# Refining a minibinder against a LysM domain protein

The starting design is a helical minibinder of 66 residues that finds no well-defined position on its target, a LysM domain protein from Pasteurellaceae.

Target sequence: MGLFDFVGEIGRKLFSKKEDAAEAVTKHLNEDNPGLENVVVKVEDGVAFIEGNAESASALEKAVLMVGNVEGITSVNVDKVVIKSGESLAGDDEFYVIQKGDTLWKIAEKTYGNGAKYTAIVDANKEVIKDADKIFPGQKIRLPKAL

Starting design: MPEWERQFLILKRKYKKGIIPKFEFFYGSLEISKRFGAKEILEILREIFKNDPVFMSNLDEFIAEQ

Structure prediction before any mutation:
Amino acid sequence: MGLFDFVGEIGRKLFSKKEDAAEAVTKHLNEDNPGLENVVVKVEDGVAFIEGNAESASALEKAVLMVGNVEGITSVNVDKVVIKSGESLAGDDEFYVIQKGDTLWKIAEKTYGNGAKYTAIVDANKEVIKDADKIFPGQKIRLPKAL
Amino acid sequence: MPEWERQFLILKRKYKKGIIPKFEFFYGSLEISKRFGAKEILEILREIFKNDPVFMSNLDEFIAEQ
């Protein structure tokens, strides 16, 4: 599963009615804005369309993870986002969808050979992980490549 | 006190103070248990995590692998 596809039944609950989705998701993104300007998020049929200017590819990736891990979102479209640096999103970023029974410790043990390195996963996902013990199955996170 | 108990109590104190997350206390305690052969830790963890089916399942898997 790539960066842009998400499990819609799982994620942070920010809205109950379809007509509230765009406002709720835009507010969510702006409260912890990872580096986007003039950001608007539109939501239709479970697809979140992000518009705006991202300061970097990393900022856009963070925004996609923040928006896509909202309950009710199955994909994120970024066609109308301009990355100021001229970068493009990396095609081989390490992303992982959390499974039932996972902890960040076990993920770090499998990924890096050392469960104590879970702190690197928290640091790479501060926009979606607020408490290291609170993760959900279906949540997509970034696994930093090198430690 | 035994060395395993000293190390376990230090780890437990960090957890109770919120310095480390629950899973670090859990897996760190299993590492101490394995290193020292301290099976007493396993019974303590079973009581502490008795209402957490994920950690209880992981504890059972650890015991079965020993």

All structures and binding outcomes here are computed predictions, with no measurements behind them. Each round tests one replacement in the working design, meaning the best binder so far.

## Round 1: p.Phe23Ile

Set p.Phe23Ile against the starting design, and predicted binding favors the variant by far; it becomes the working design.

A defined pose now emerges. Ile23, in binder helix 2, nestles against target Thr103, Leu104, Trp105 and Tyr118, while its backbone hydrogen-bonds to target Asp133. The compact, branched side chain probably fits this largely hydrophobic patch better than a broad phenyl ring.

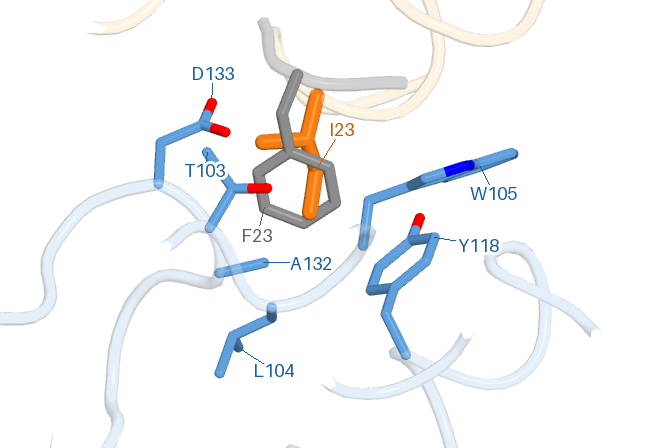
p.Phe23Ile, with the old side chain gray, the new one orange, and target Thr103, Leu104, Trp105, Tyr118 and Asp133 blue. Here and below, any dashes link polar atoms that lie close in one sampled model; only those that persist from model to model count as bonds in the text.

## Round 2: p.Tyr27Trp

If the binder takes on p.Tyr27Trp, its engagement will likely be impaired, so tyrosine stays.

Tyr27, in helix 2, lies against target Thr103, Trp105 and Lys106 and hydrogen-bonds to Thr103. Tryptophan loses Thr103 altogether, and binder Val54 parts from target Gly101. The larger ring may hold this side of the interface open.

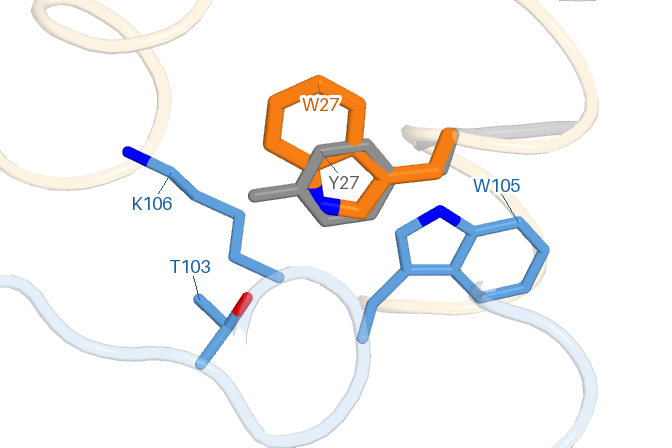
p.Tyr27Trp beside target Thr103, Trp105 and Lys106.

## Round 3: p.Ile23Lys

The p.Ile23Lys variant is expected to lose a great deal of affinity and is discarded.

Where isoleucine anchors the binder among target side chains, lysine leaves it without a reliable pose. Burying a charge beside target Leu104 and Trp105 is presumably too costly.

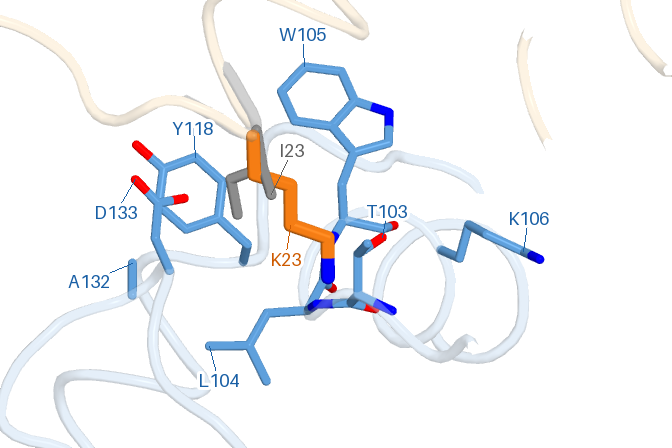
p.Ile23Lys laid onto the working design's pose, near target Leu104, Trp105 and Tyr118.

## Round 4: p.Ile23Asn

The p.Ile23Asn variant is one to drop, with weaker predicted binding.

Asn23 keeps the backbone bond to target Asp133, touches target Trp105 and hydrogen-bonds to its backbone. However, it gives up packing against target Thr103, Leu104 and Tyr118. The new polar bond apparently cannot repay that loss.

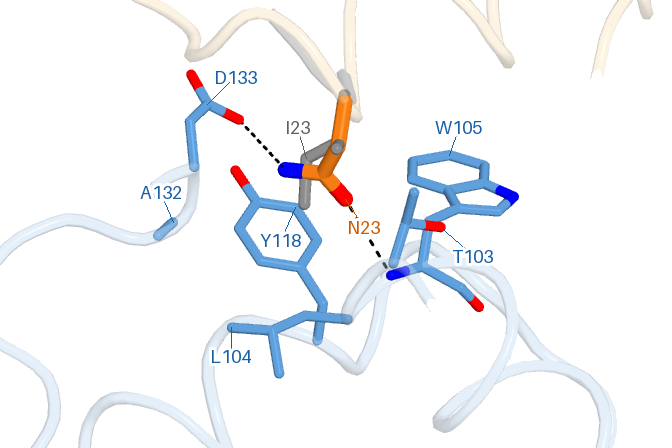
p.Ile23Asn among target Thr103, Leu104, Trp105, Tyr118 and Asp133.

## Round 5: p.Glu24Lys

Between p.Glu24Lys and the working design, predicted binding is a tie. As with any tie, the working design stands.

Glu24, in helix 2, rests on target Trp105 and Tyr118 and hydrogen-bonds to the latter. Lysine only grazes them. Binder Pro21 also leaves target Tyr118 and Ala132, and binder Tyr27 leaves target Lys106. The contacts do not explain why these losses cost so little.

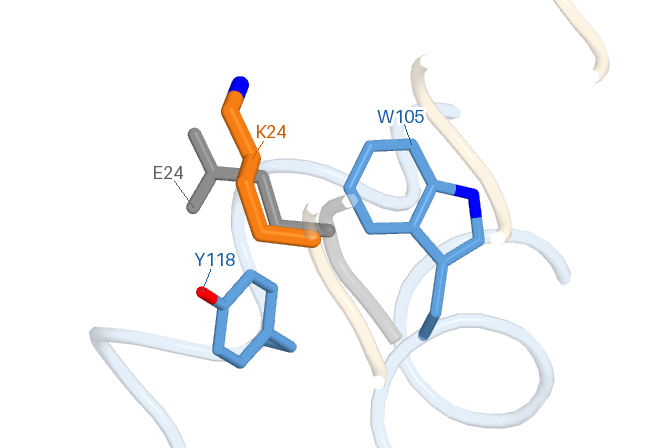
p.Glu24Lys beside target Trp105 and Tyr118.

## Round 6: p.Glu24Asp

With p.Glu24Asp, engagement will likely weaken, so glutamate remains.

Aspartate retains the hydrogen bond to target Tyr118 but no longer reaches target Trp105. Binder Pro21 loses its packing, and binder Lys22 its backbone bond to target Asp133. Holding Tyr118 with a shorter side chain may pull these neighbors out of place.

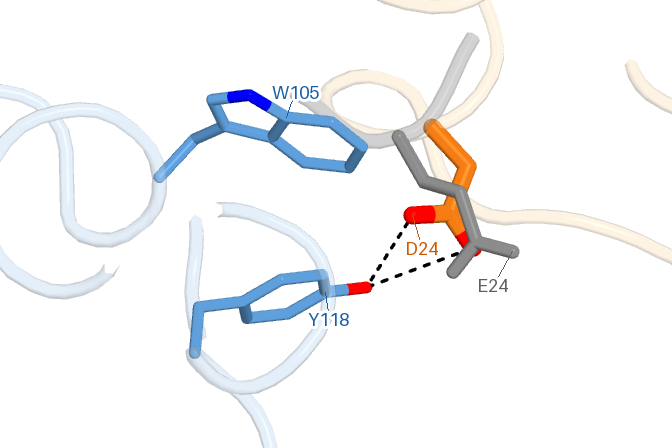
p.Glu24Asp beside target Trp105 and Tyr118.

## Round 7: p.Lys22His

The p.Lys22His variant is predicted to keep about the same affinity and is not adopted.

At this helix 2 position, both residues lean on target Asp133 and hydrogen-bond to it through their backbone. A main-chain bond plausibly makes few demands on the side chain.

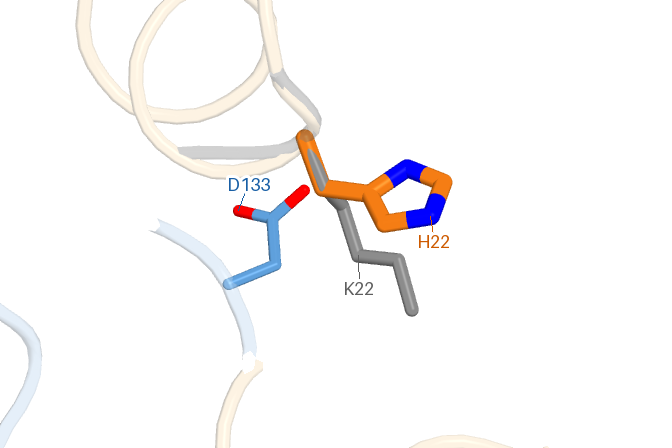
p.Lys22His next to target Asp133.

## Round 8: p.Tyr27Lys

The p.Tyr27Lys variant is dropped: its computed binding is far worse.

Tyrosine's contacts with target Thr103, Trp105 and Lys106 give way to an uncertain placement of the whole binder. Lysine offers no flat ring, and its charge may repel target Lys106.

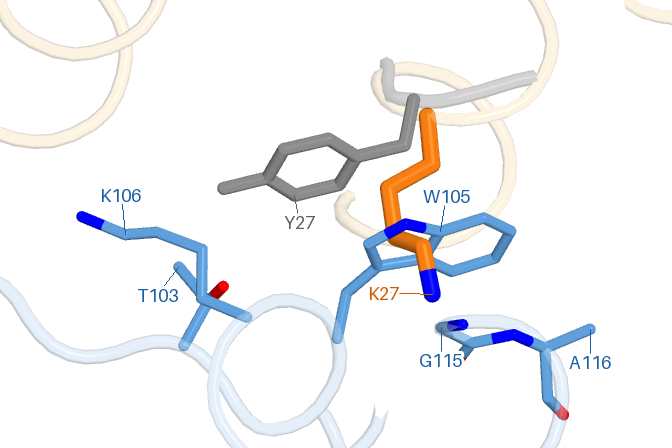
p.Tyr27Lys laid onto the working design's pose, near target Thr103, Trp105 and Lys106.

## Round 9: p.Tyr27Gln

Comparing p.Tyr27Gln with the working design, the predicted advantage goes to the working design.

Glutamine still meets target Trp105 but loses target Thr103 and Lys106. Even without a charge, a flexible polar chain seems a poor substitute for a ring spanning all three.

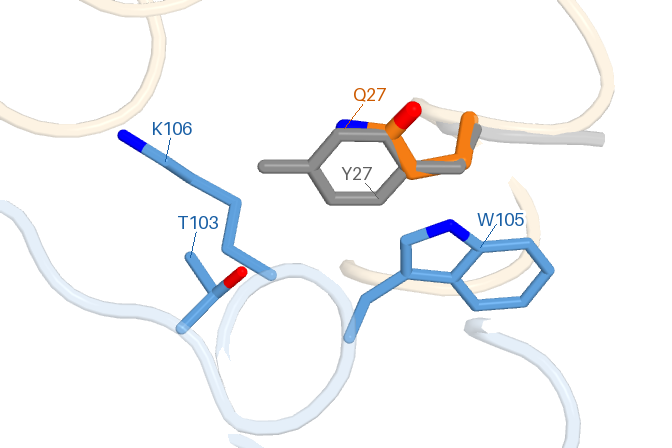
p.Tyr27Gln beside target Thr103, Trp105 and Lys106.

## Round 10: p.Val54Ile

If the binder takes on p.Val54Ile, its engagement will likely be preserved; valine stays.

Val54, in helix 4, sits against target Gly101, whereas isoleucine only brushes target Gly101 and Thr103. The extra carbon appears to find no hollow to fill.

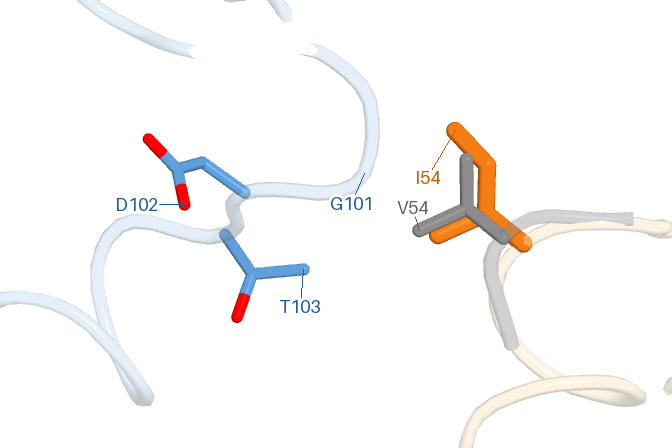
p.Val54Ile near target Gly101, Asp102 and Thr103.

## Round 11: p.Pro21Asn

The p.Pro21Asn variant is expected to lose affinity sharply and is set aside.

Pro21, in the loop before helix 2, presses against target Tyr118 and Ala132. With asparagine, no dependable pose emerges. Proline's ring probably supplies both a nonpolar surface and a backbone restraint that positions the helix.

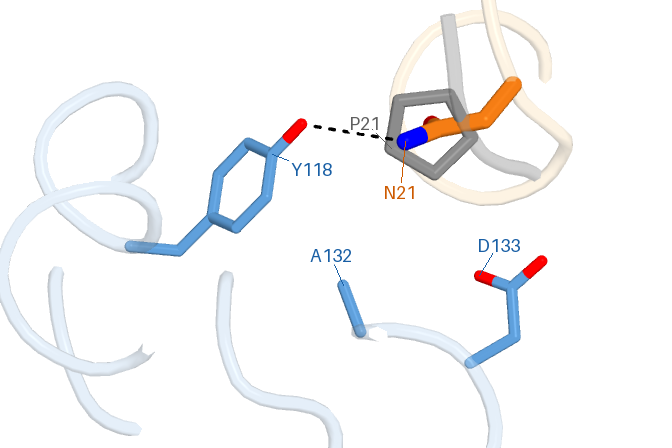
p.Pro21Asn near target Tyr118, Ala132 and Asp133.

## Round 12: p.Gly28Arg

The p.Gly28Arg variant is a keeper, predicted to bind better, and becomes the working design.

Gly28, in helix 2, makes no lasting contact, but arginine reaches target Trp105. Its long chain and flat, positive tip are well suited to an aromatic ring. Replacing glycine may also steady the helix.

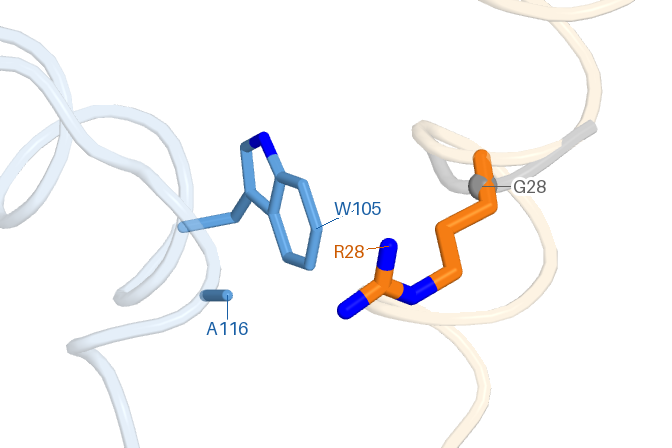
p.Gly28Arg near target Trp105 and Ala116.

## Round 13: p.Pro21Ser

Against p.Pro21Ser, the working design holds a large advantage in predicted binding.

Serine trades proline's packing against target Tyr118 and Ala132 for a hydrogen bond to Tyr118. Binder Lys22 and Glu24 lose their bonds to target Asp133 and Tyr118, respectively, and binder Ile23 slips off target Thr103. This again suggests that proline organizes the residues after it.

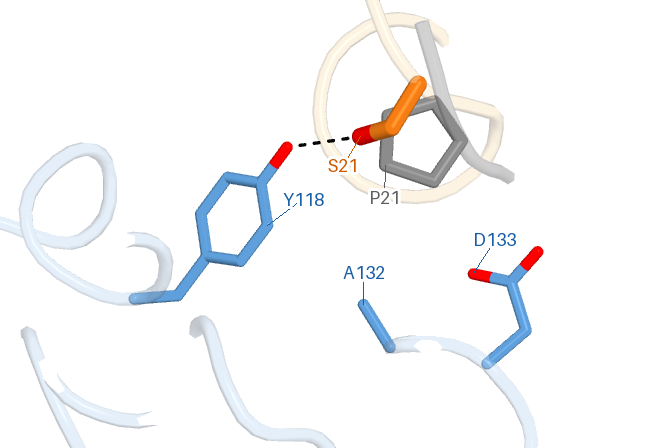
p.Pro21Ser near target Tyr118, Ala132 and Asp133.

## Round 14: p.Tyr27Phe

With p.Tyr27Phe, engagement will likely be enhanced, and the replacement joins the working design.

Phenylalanine still covers target Thr103, Trp105 and Lys106. The hydrogen bond to Thr103 disappears, as does one from binder Asn58 to target Lys106, so contacts alone do not explain the gain. Perhaps stripping water from tyrosine's hydroxyl costs more than its bond returns.

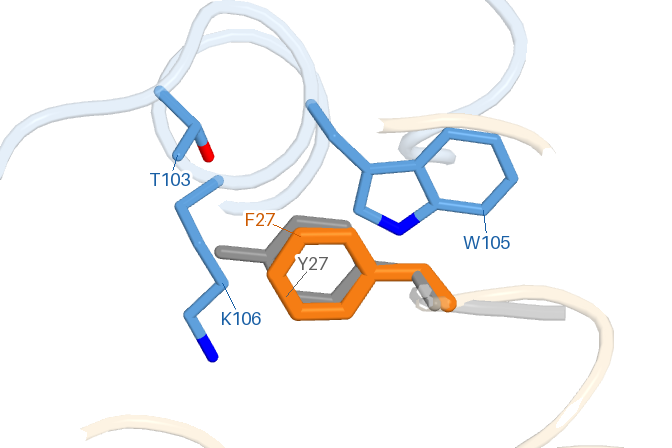
p.Tyr27Phe beside target Thr103, Trp105 and Lys106.

## Round 15: p.Ser29Gly

The p.Ser29Gly variant is expected to match the working design's affinity, so serine remains.

Neither residue engages the target consistently from this helix 2 position. Glycine can loosen a helix, but no clear penalty appears here.

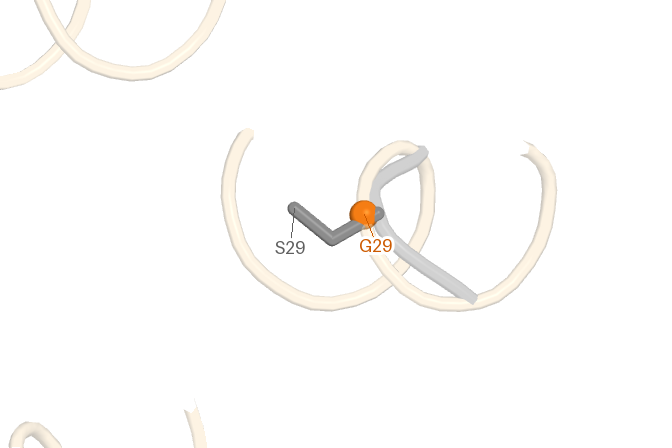
p.Ser29Gly, with no target residue close enough to draw.

## Round 16: p.Lys12Arg

The p.Lys12Arg variant brings no predicted gain or loss and is left behind.

This helix 1 position has no persistent target contact before or after. Exchanging one positive side chain for another presumably changes little for the target.

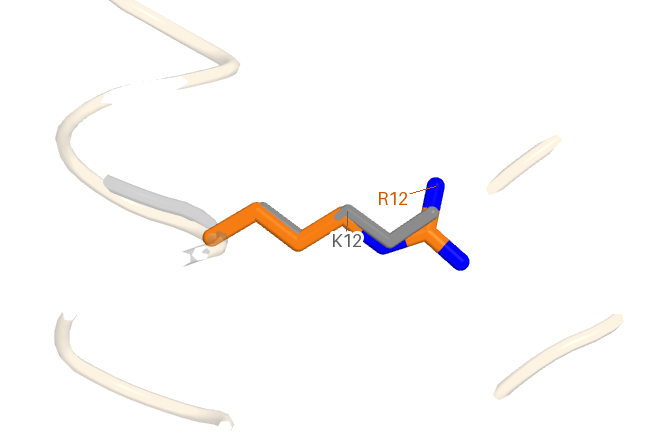
p.Lys12Arg, with no target residue close enough to draw.

## Round 17: p.Asn58His

For p.Asn58His versus the working design, computed binding is about even; asparagine stays.

Asn58, in helix 4, only skims target Lys106. Histidine settles against it and hydrogen-bonds to the backbone of target Gly101. These added contacts may merely replace interactions with water.

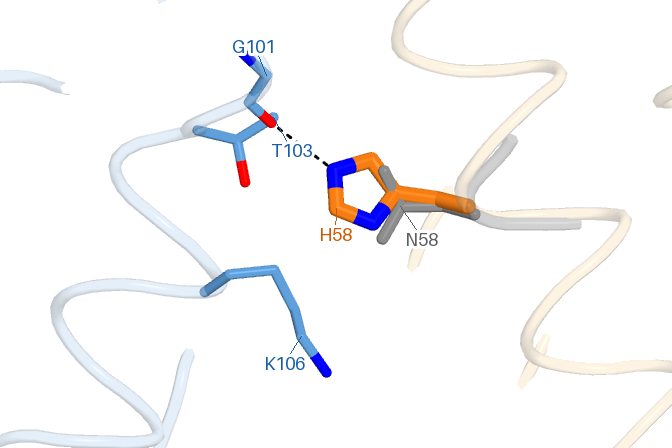
p.Asn58His near target Gly101, Thr103 and Lys106.

## The resulting design

The best design carries p.Phe23Ile, p.Gly28Arg and p.Tyr27Phe. It has a well-defined modelled interface and is predicted to bind far better than the start.

Final sequence: MPEWERQFLILKRKYKKGIIPKIEFFFRSLEISKRFGAKEILEILREIFKNDPVFMSNLDEFIAEQ

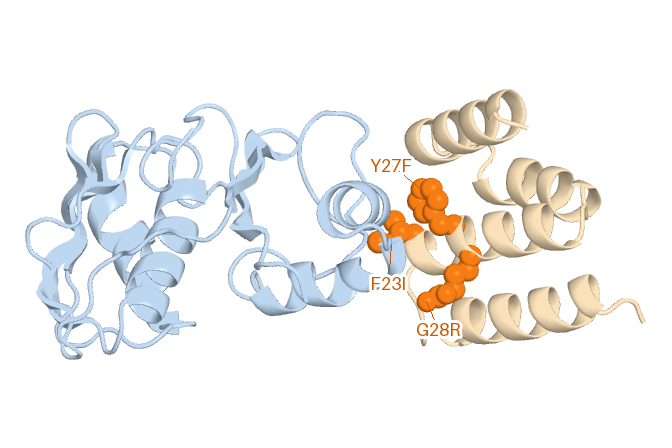
The final complex, with the target pale blue, the binder pale orange, and binder Ile23, Phe27 and Arg28 as orange spheres.

## What this target wants from a binder

The predictions favor a helix presenting nonpolar surfaces to target Thr103, Leu104, Trp105, Lys106 and Tyr118, with backbone hydrogen bonds from binder positions 22 and 23 to target Asp133. On the binder, they favor rigid proline at 21, branched hydrophobic isoleucine at 23, a plain phenyl ring at 27, and arginine at 28 reaching target Trp105. At binder position 24, long-chained glutamate and lysine fare alike. Binder positions 22, 54 and 58 tolerate the alternatives tried, as do the noncontacting 12 and 29.

The predictions disfavor small polar residues at binder position 21; phenylalanine, lysine or asparagine at 23; the shorter aspartate at 24; and tryptophan, lysine or glutamine at 27. On this surface, they reward well-fitted packing more than extra hydrogen bonds.